# Reading the interface between a minibinder and HxlR

HxlR is a bacterial transcriptional activator of the helix-turn-helix type.

Target sequence: MSTEWTVFSAKCPSRASLARIANKWTAMIVVLLHEQPMRFGELHGRVEGITKKVLVDTLRALERDGMLQRETGDDGHARYGLTPLGRTLHEPLQALRLWAELHVDDVRESQERYDDAVDERVLGGA

Starting minibinder, 69 residues: GIEDMTDEEKLDLAFEIIEEILEERGNPDYADDAYGLLVTGEYTAADIIRLYEEHKDELIAIFEAALAQ

Backbone model:
Amino acid sequence: MSTEWTVFSAKCPSRASLARIANKWTAMIVVLLHEQPMRFGELHGRVEGITKKVLVDTLRALERDGMLQRETGDDGHARYGLTPLGRTLHEPLQALRLWAELHVDDVRESQERYDDAVDERVLGGA
Amino acid sequence: GIEDMTDEEKLDLAFEIIEEILEERGNPDYADDAYGLLVTGEYTAADIIRLYEEHKDELIAIFEAALAQ
């Protein structure tokens, strides 16, 4: 049995890491925490639409994986900050974020063309 | 009862309980810090709700000990 890990193996632990990286909430939180450590309320306010439950679950998963940790700030308040391992996620996640933002119009145009073509097939048989 | 609540409803109530207790104790700015008990899983939302209903003084002591550390 090979000791090399590959995402194409069903038993490879890297699949869980990949699935977490593909999670949009993880990407947003890692990008924000790269700027600076943040309190729970700051993260919740910066990520529009995230619920407290999703934020709790996301922070717990990232902490369990060693990607972030709680730190006490100079003001005595706890903040979540990236660990050295967590900082290695910033570059790939920032690239995905920037790709998504750069291509919004291209994707929306493609969706509109697809939807228009479906509508014409449904409506055009008269 | 608590067993009729969804997980999200329980969590929302647990957040409200944390906020209420810390405001009563003069520490409203520390609510975010106490949410850490839920993030780590040291206490579930159901634990917070039950302690609030049955052992509120113990819950207060738990929060204050966590903030003192």

The site on HxlR combined hydrophobic side chains (F40, V56, L59 and Y80) with basic ones (R39, K52, K53, R60 and R70) and H77. The binder met it with its first two helices. Each step below was made on the best design so far, called the reference, and compared with it. All structures and binding outcomes here were computed, and none came from measurement.

## 1. G to Q at position 41

The binder's G41 sat in a loop and only grazed target R60. Against the reference, this variant was predicted to bind far more weakly, and it was dropped. It had no reliable pose from which to read contacts. The loop may have needed glycine's small size or backbone freedom.

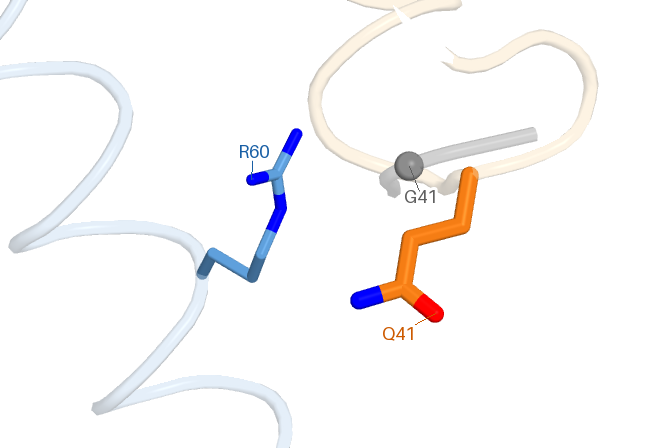
G to Q at position 41 near target R60, with the old residue gray, the new one orange and the target blue. Here and below, any dashes link polar atoms that lie close in one sampled model; the text counts only contacts that most of the models share.

## 2. F to E at position 15, G to E at 36, L to Y at 38

In binder helix 1, F15 lay against target F40, K52 and V56. In helix 2, G36 brushed target R70 and Y80, while the backbone of L38 hydrogen-bonded to target R60. The variant looked like a far worse binder in the prediction and was discarded. Its placement was uncertain. A charge facing hydrophobic residues was plausibly costly, but the three edits were confounded.

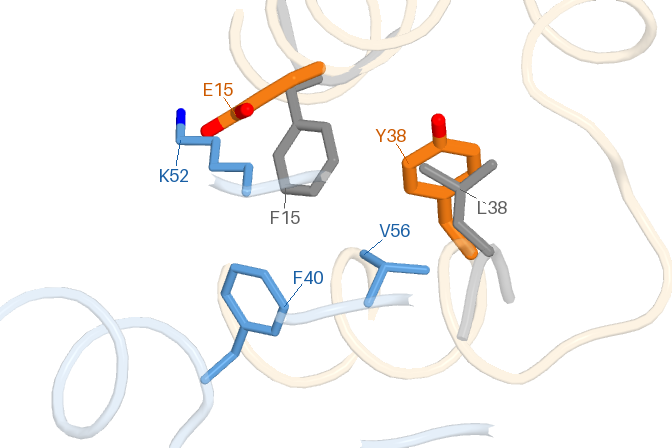
F to E at position 15 and L to Y at 38, laid onto the reference pose with target F40, K52 and V56.

## 3. E to N at position 8, D to E at 29, Y to S at 30

Binder E8, in helix 1, touched target K53. In helix 2, the D29 backbone hydrogen-bonded to target R39, and Y30 rested on target H77. The variant's modelled grip was far looser than before, so the reference stayed. No dependable pose emerged. Losing the ring beside H77 was one possible cause.

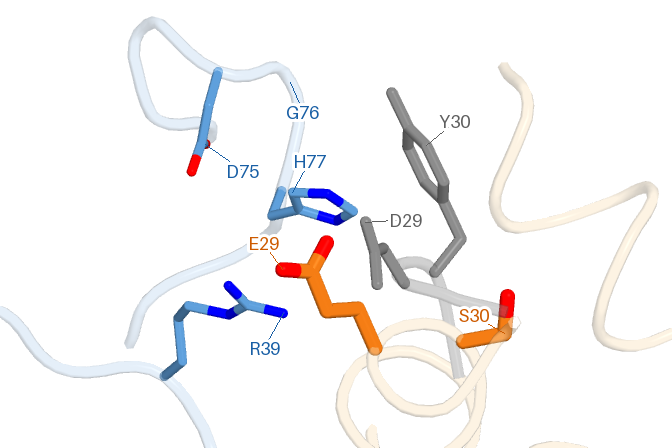
D to E at position 29 and Y to S at 30, with target R39, D75, G76 and H77.

## 4. L to Y at position 38

This edit from step 2 now came alone, at the residue whose backbone bonded to target R60. The prediction placed it far below the reference, and it was rejected. The binder could not be positioned with confidence. This edit was thus sufficient for a large loss, perhaps because the ring did not fit, so step 2 said little about its other two edits.

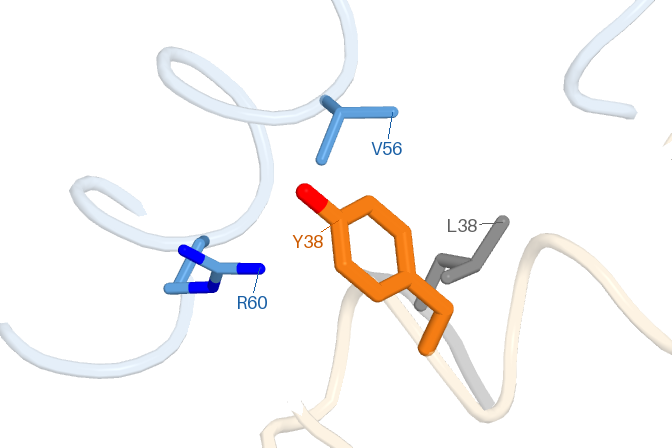
L to Y at position 38, laid onto the reference pose with target V56 and R60.

## 5. D to E at position 7, L to V at 11, Y to F at 35

In binder helix 1, D7 scarcely reached target K53, and L11 contacted target K53 and V56. In helix 2, Y35 lay on target F40. This variant was predicted to bind far more tightly and became the reference, with all three edits carried forward.

E7 now rested against target K53, V11 touched target K52 and K53, and F35 stayed on target F40. Elsewhere, binder E8 reached target T51, and binder D33 gained a salt bridge with target R39. Glutamate's extra length may have suited the lysine, and dropping a hydroxyl may have suited the nonpolar F40, but no edit was tested alone.

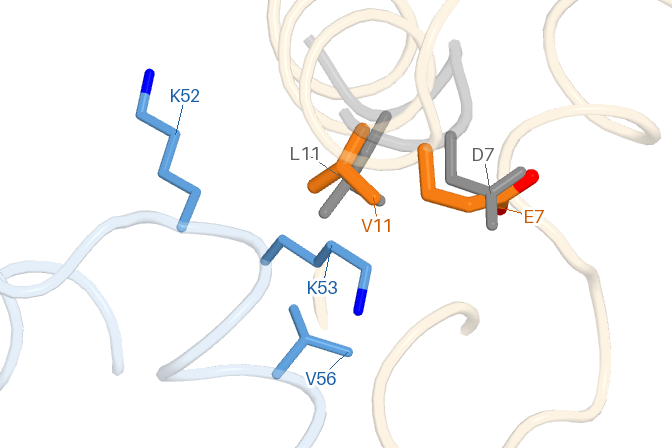
L to V at position 11 and D to E at 7, with target K52, K53 and V56.

## 6. E to Y at position 8, D to S at 29, Y to V at 30

Binder E8 touched target T51 and K53, the D29 backbone bonded to target R39, and Y30 leaned on target H77. In the model this looked like a far worse binder, and it was set aside. Its pose was unresolved. Removing two acids near a basic surface could have hurt, as could losing the Y30 ring again.

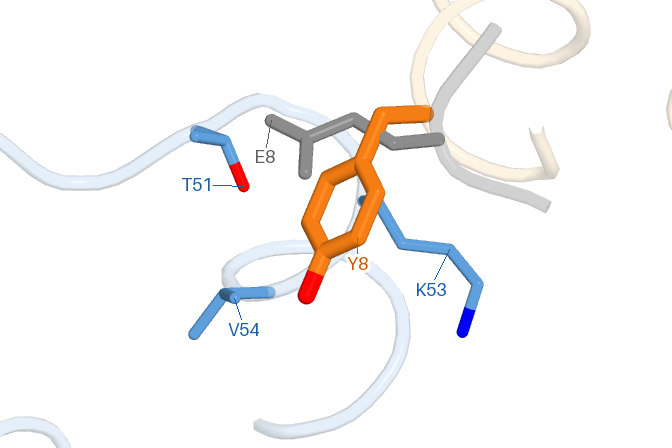
E to Y at position 8, with target T51, K53 and V54.

## 7. G to S at position 1

G1, at the binder's N-terminus, made no lasting target contact. The predicted grip was about as tight as before, and the edit was not kept. Serine also stayed clear of HxlR, which probably explained the tie.

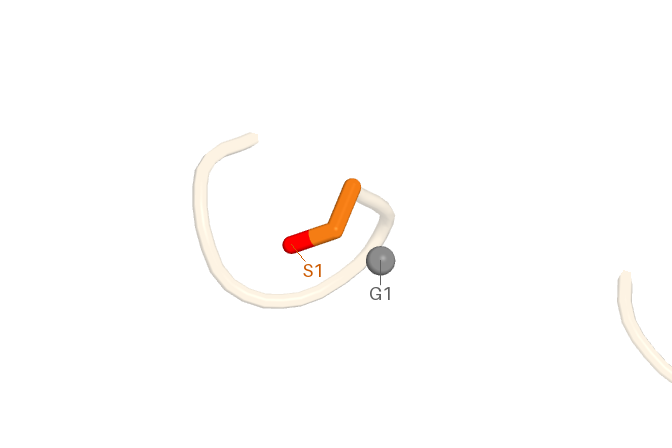
G to S at position 1, with no target residue close enough to draw.

## 8. D to W at position 32

D32, in binder helix 2, lay against target R39 and F40, formed a salt bridge with R39, and hydrogen-bonded to the target backbone at F40 and G41. The computation placed this variant far below the reference, which stood.

W32 touched target F40, G41, H44 and K52 in a shifted pose. Binder D12 gained a salt bridge with target K52, and binder F35 reached target K52 and V56. However, binder F15 left target F40 and V56, and binder D29 lost its bond to target R39. The new contacts apparently could not replace aspartate's polar network and the packing lost in the shift.

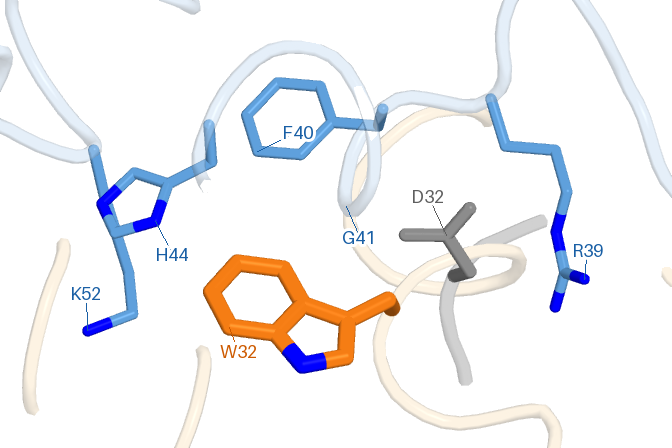
D to W at position 32, with target R39, F40, G41, H44 and K52.

## 9. E to R at position 23

Binder E23 sat in helix 1 without a persistent target contact. Variant and reference were predicted to bind about equally, so E23 remained. Arginine found no partner either, suggesting that the charge reversal was too far from the site to matter.

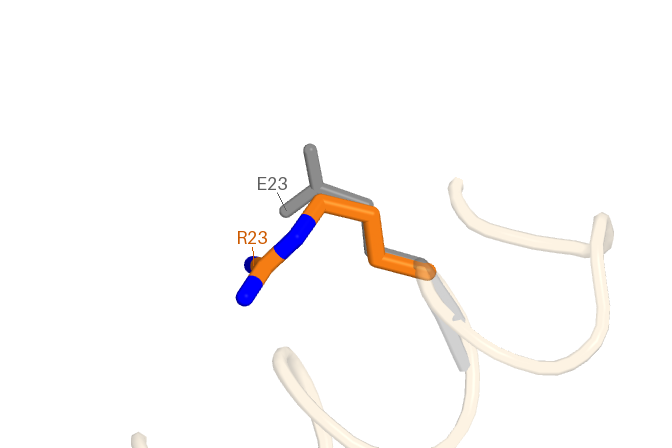
E to R at position 23, with no target residue within drawing range.

## 10. F to I at position 63

Binder F63, in helix 4, had no regular contact with HxlR. The variant looked like a better binder in the prediction and became the reference. I63 did not engage the target either, so the contacts did not explain the gain. A change in the binder's own packing was one possibility.

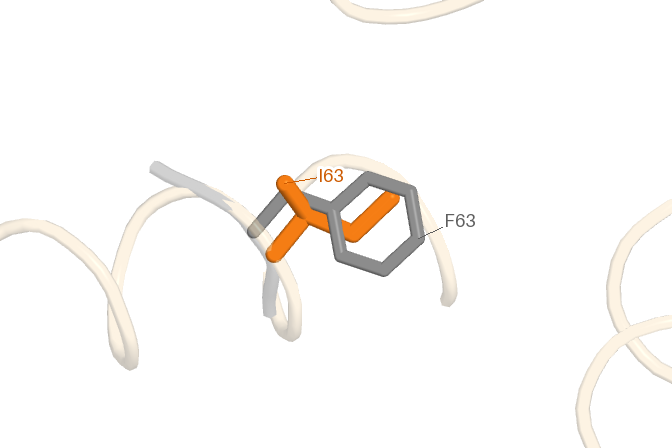
F to I at position 63, with no target residue near enough to show.

## 11. D to W at position 32, with I63 present

Binder D32 still touched target F40, paired with target R39 and bonded to the backbone of target G41. The variant's computed grip was far looser, and aspartate stayed. The pose shifted again, with W32 on target F40, G41, H44 and K52 and the same gains and losses elsewhere as in step 8. The lost polar network was again the likely cause.

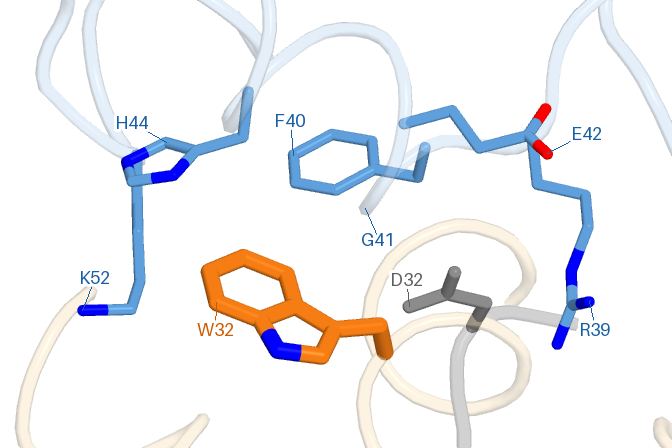
D to W at position 32, with target R39, F40, G41, E42, H44 and K52.

## 12. D to G at position 29, L to I at 38, E to Q at 53

The backbones of binder D29 and L38 bonded to target R39 and R60, respectively, while E53 in helix 3 lay off the interface. The prediction placed the variant below the reference, and it was not adopted. Both bonds survived and Q53 found no partner, leaving the loss unexplained by contacts. Glycine and the beta-branched isoleucine may have made helix 2 less stable.

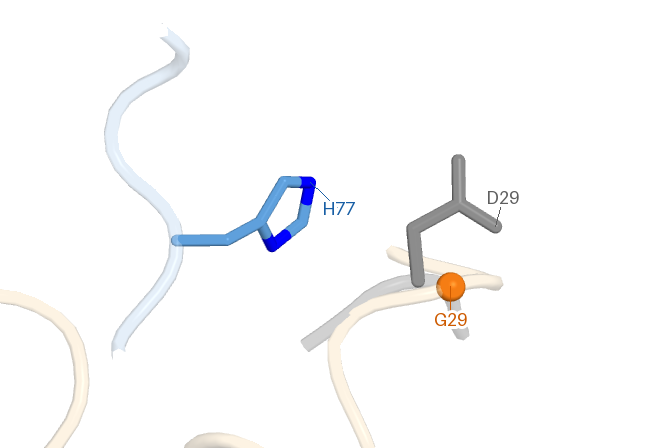
D to G at position 29, with target H77.

## 13. V to I at position 11, F to L at 15, V to K at 39

Binder V11 touched target K52 and K53, and F15 covered target F40, K52 and V56. V39, in helix 2, nestled among target F40, V56, L59 and Y80, its backbone bonded to target R60. Binding was predicted to be far weaker, and the edits were dropped. No trustworthy pose remained. Lysine in a hydrophobic pocket beside an arginine was a natural suspect, though it was not isolated.

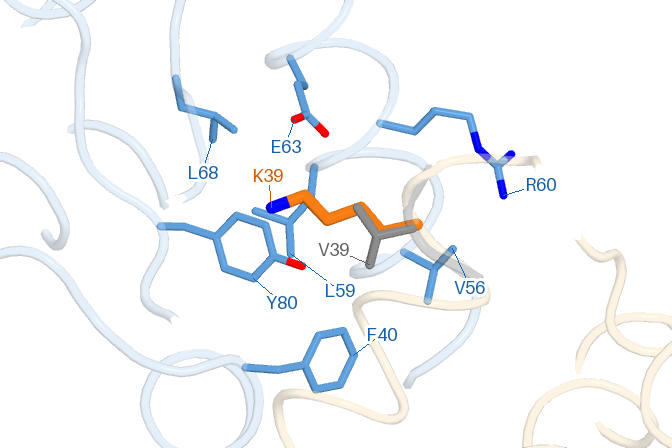
V to K at position 39, laid onto the reference pose with target F40, V56, L59, R60 and Y80.

## 14. E to R at position 8, D to E at 12, F to I at 15

Along binder helix 1, E8 met target T51 and K53, D12 skimmed target K52, and F15 met target F40, K52 and V56. The modelled variant looked like a far worse binder and was rejected. Its contacts could not be read reliably. Repulsion between R8 and target K53, or loss of the F15 ring, might have contributed.

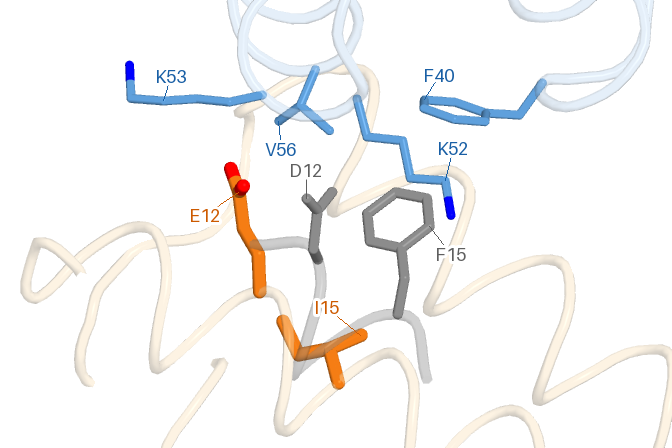
F to I at position 15 and D to E at 12, laid onto the reference pose with target F40, K52, K53 and V56.

## 15. D to R at position 32

Binder D32 held its salt bridge to target R39 and its bond to the target G41 backbone. The variant's predicted grip was far looser, leaving the reference unchanged. No clear pose was found. Like tryptophan, arginine was larger and lacked the carboxylate, and it probably also repelled R39.

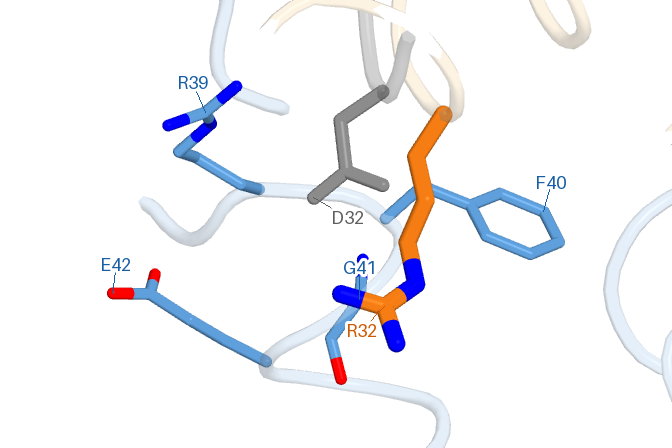
D to R at position 32, laid onto the reference pose with target R39, F40, G41 and E42.

## 16. E to I at position 7, F to V at 15, Y to I at 30

Binder E7 contacted target K53, F15 spanned target F40, K52 and V56, and Y30 met target H77. The computation put this variant far below the reference, and it was discarded. Its position on HxlR was uncertain. Smaller branched side chains may have failed to cover the surfaces that the two rings had occupied.

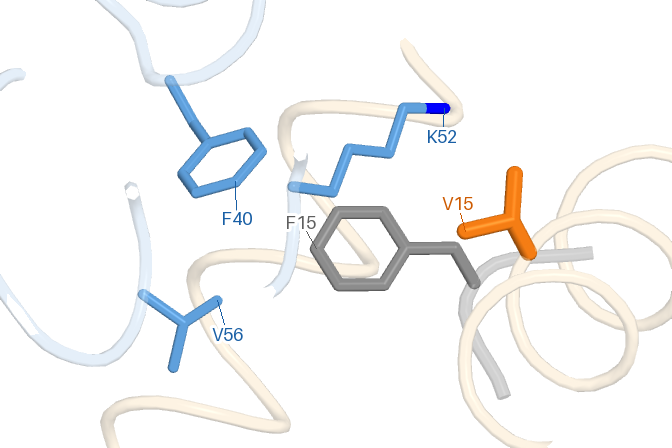
F to V at position 15, with target F40, K52 and V56.

## 17. N to I at position 27

Binder N27 lay in a loop with no sustained target contact. Predicted binding was about the same, so the reference was retained. Isoleucine likewise made no steady contact, which probably accounted for the result.

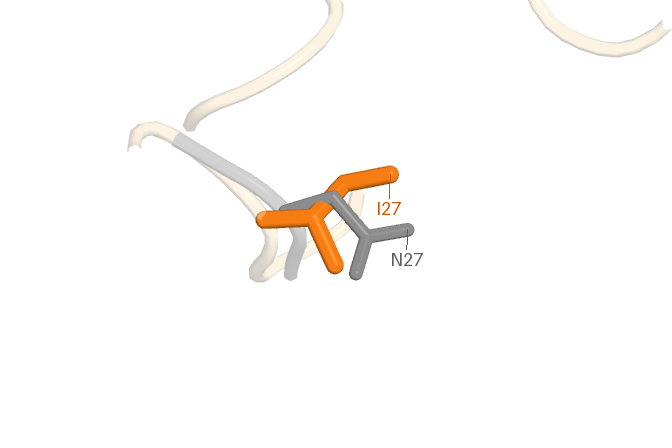
N to I at position 27, with no target residue close enough to appear.

## The best design and what HxlR wants from a binder

The best design came from step 10 and was predicted to bind far better than the start. It carried D to E at position 7, L to V at 11, Y to F at 35 and F to I at 63, and its interface was modelled with confidence.

Final sequence: GIEDMTEEEKVDLAFEIIEEILEERGNPDYADDAFGLLVTGEYTAADIIRLYEEHKDELIAIIEAALAQ

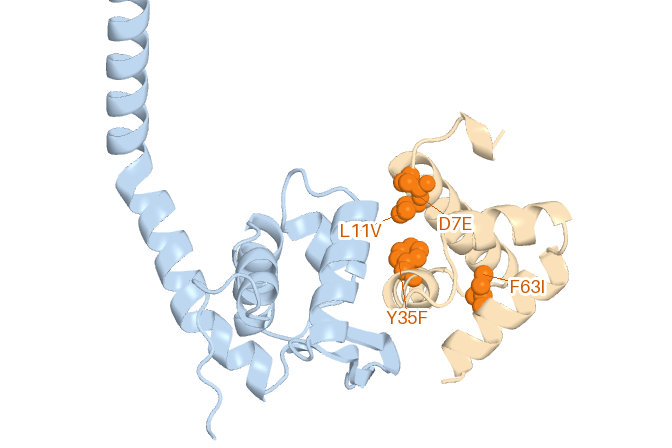
The final complex, with the target pale blue, the binder pale orange and side chains that differ from the start as orange spheres.

The predictions favored hydrophobic binder residues around target F40: an aromatic F15 that also reached target V56, F35 alongside, and a compact V39 extending to target L59 and Y80. They favored acids facing the basic residues, with binder D32 and D33 paired to target R39, and E7 and E8 joining V11 against target K53. Binder Y30 covered target H77, while the backbones at 29 and 38 bonded to target R39 and R60. Away from the interface, isoleucine was preferred to phenylalanine at 63.

Single edits argued against tryptophan or arginine at binder position 32, tyrosine at 38 and glutamine at 41. The predictions also disfavored replacing E8, F15 or Y30, or charging position 39, although that evidence came only from combined edits.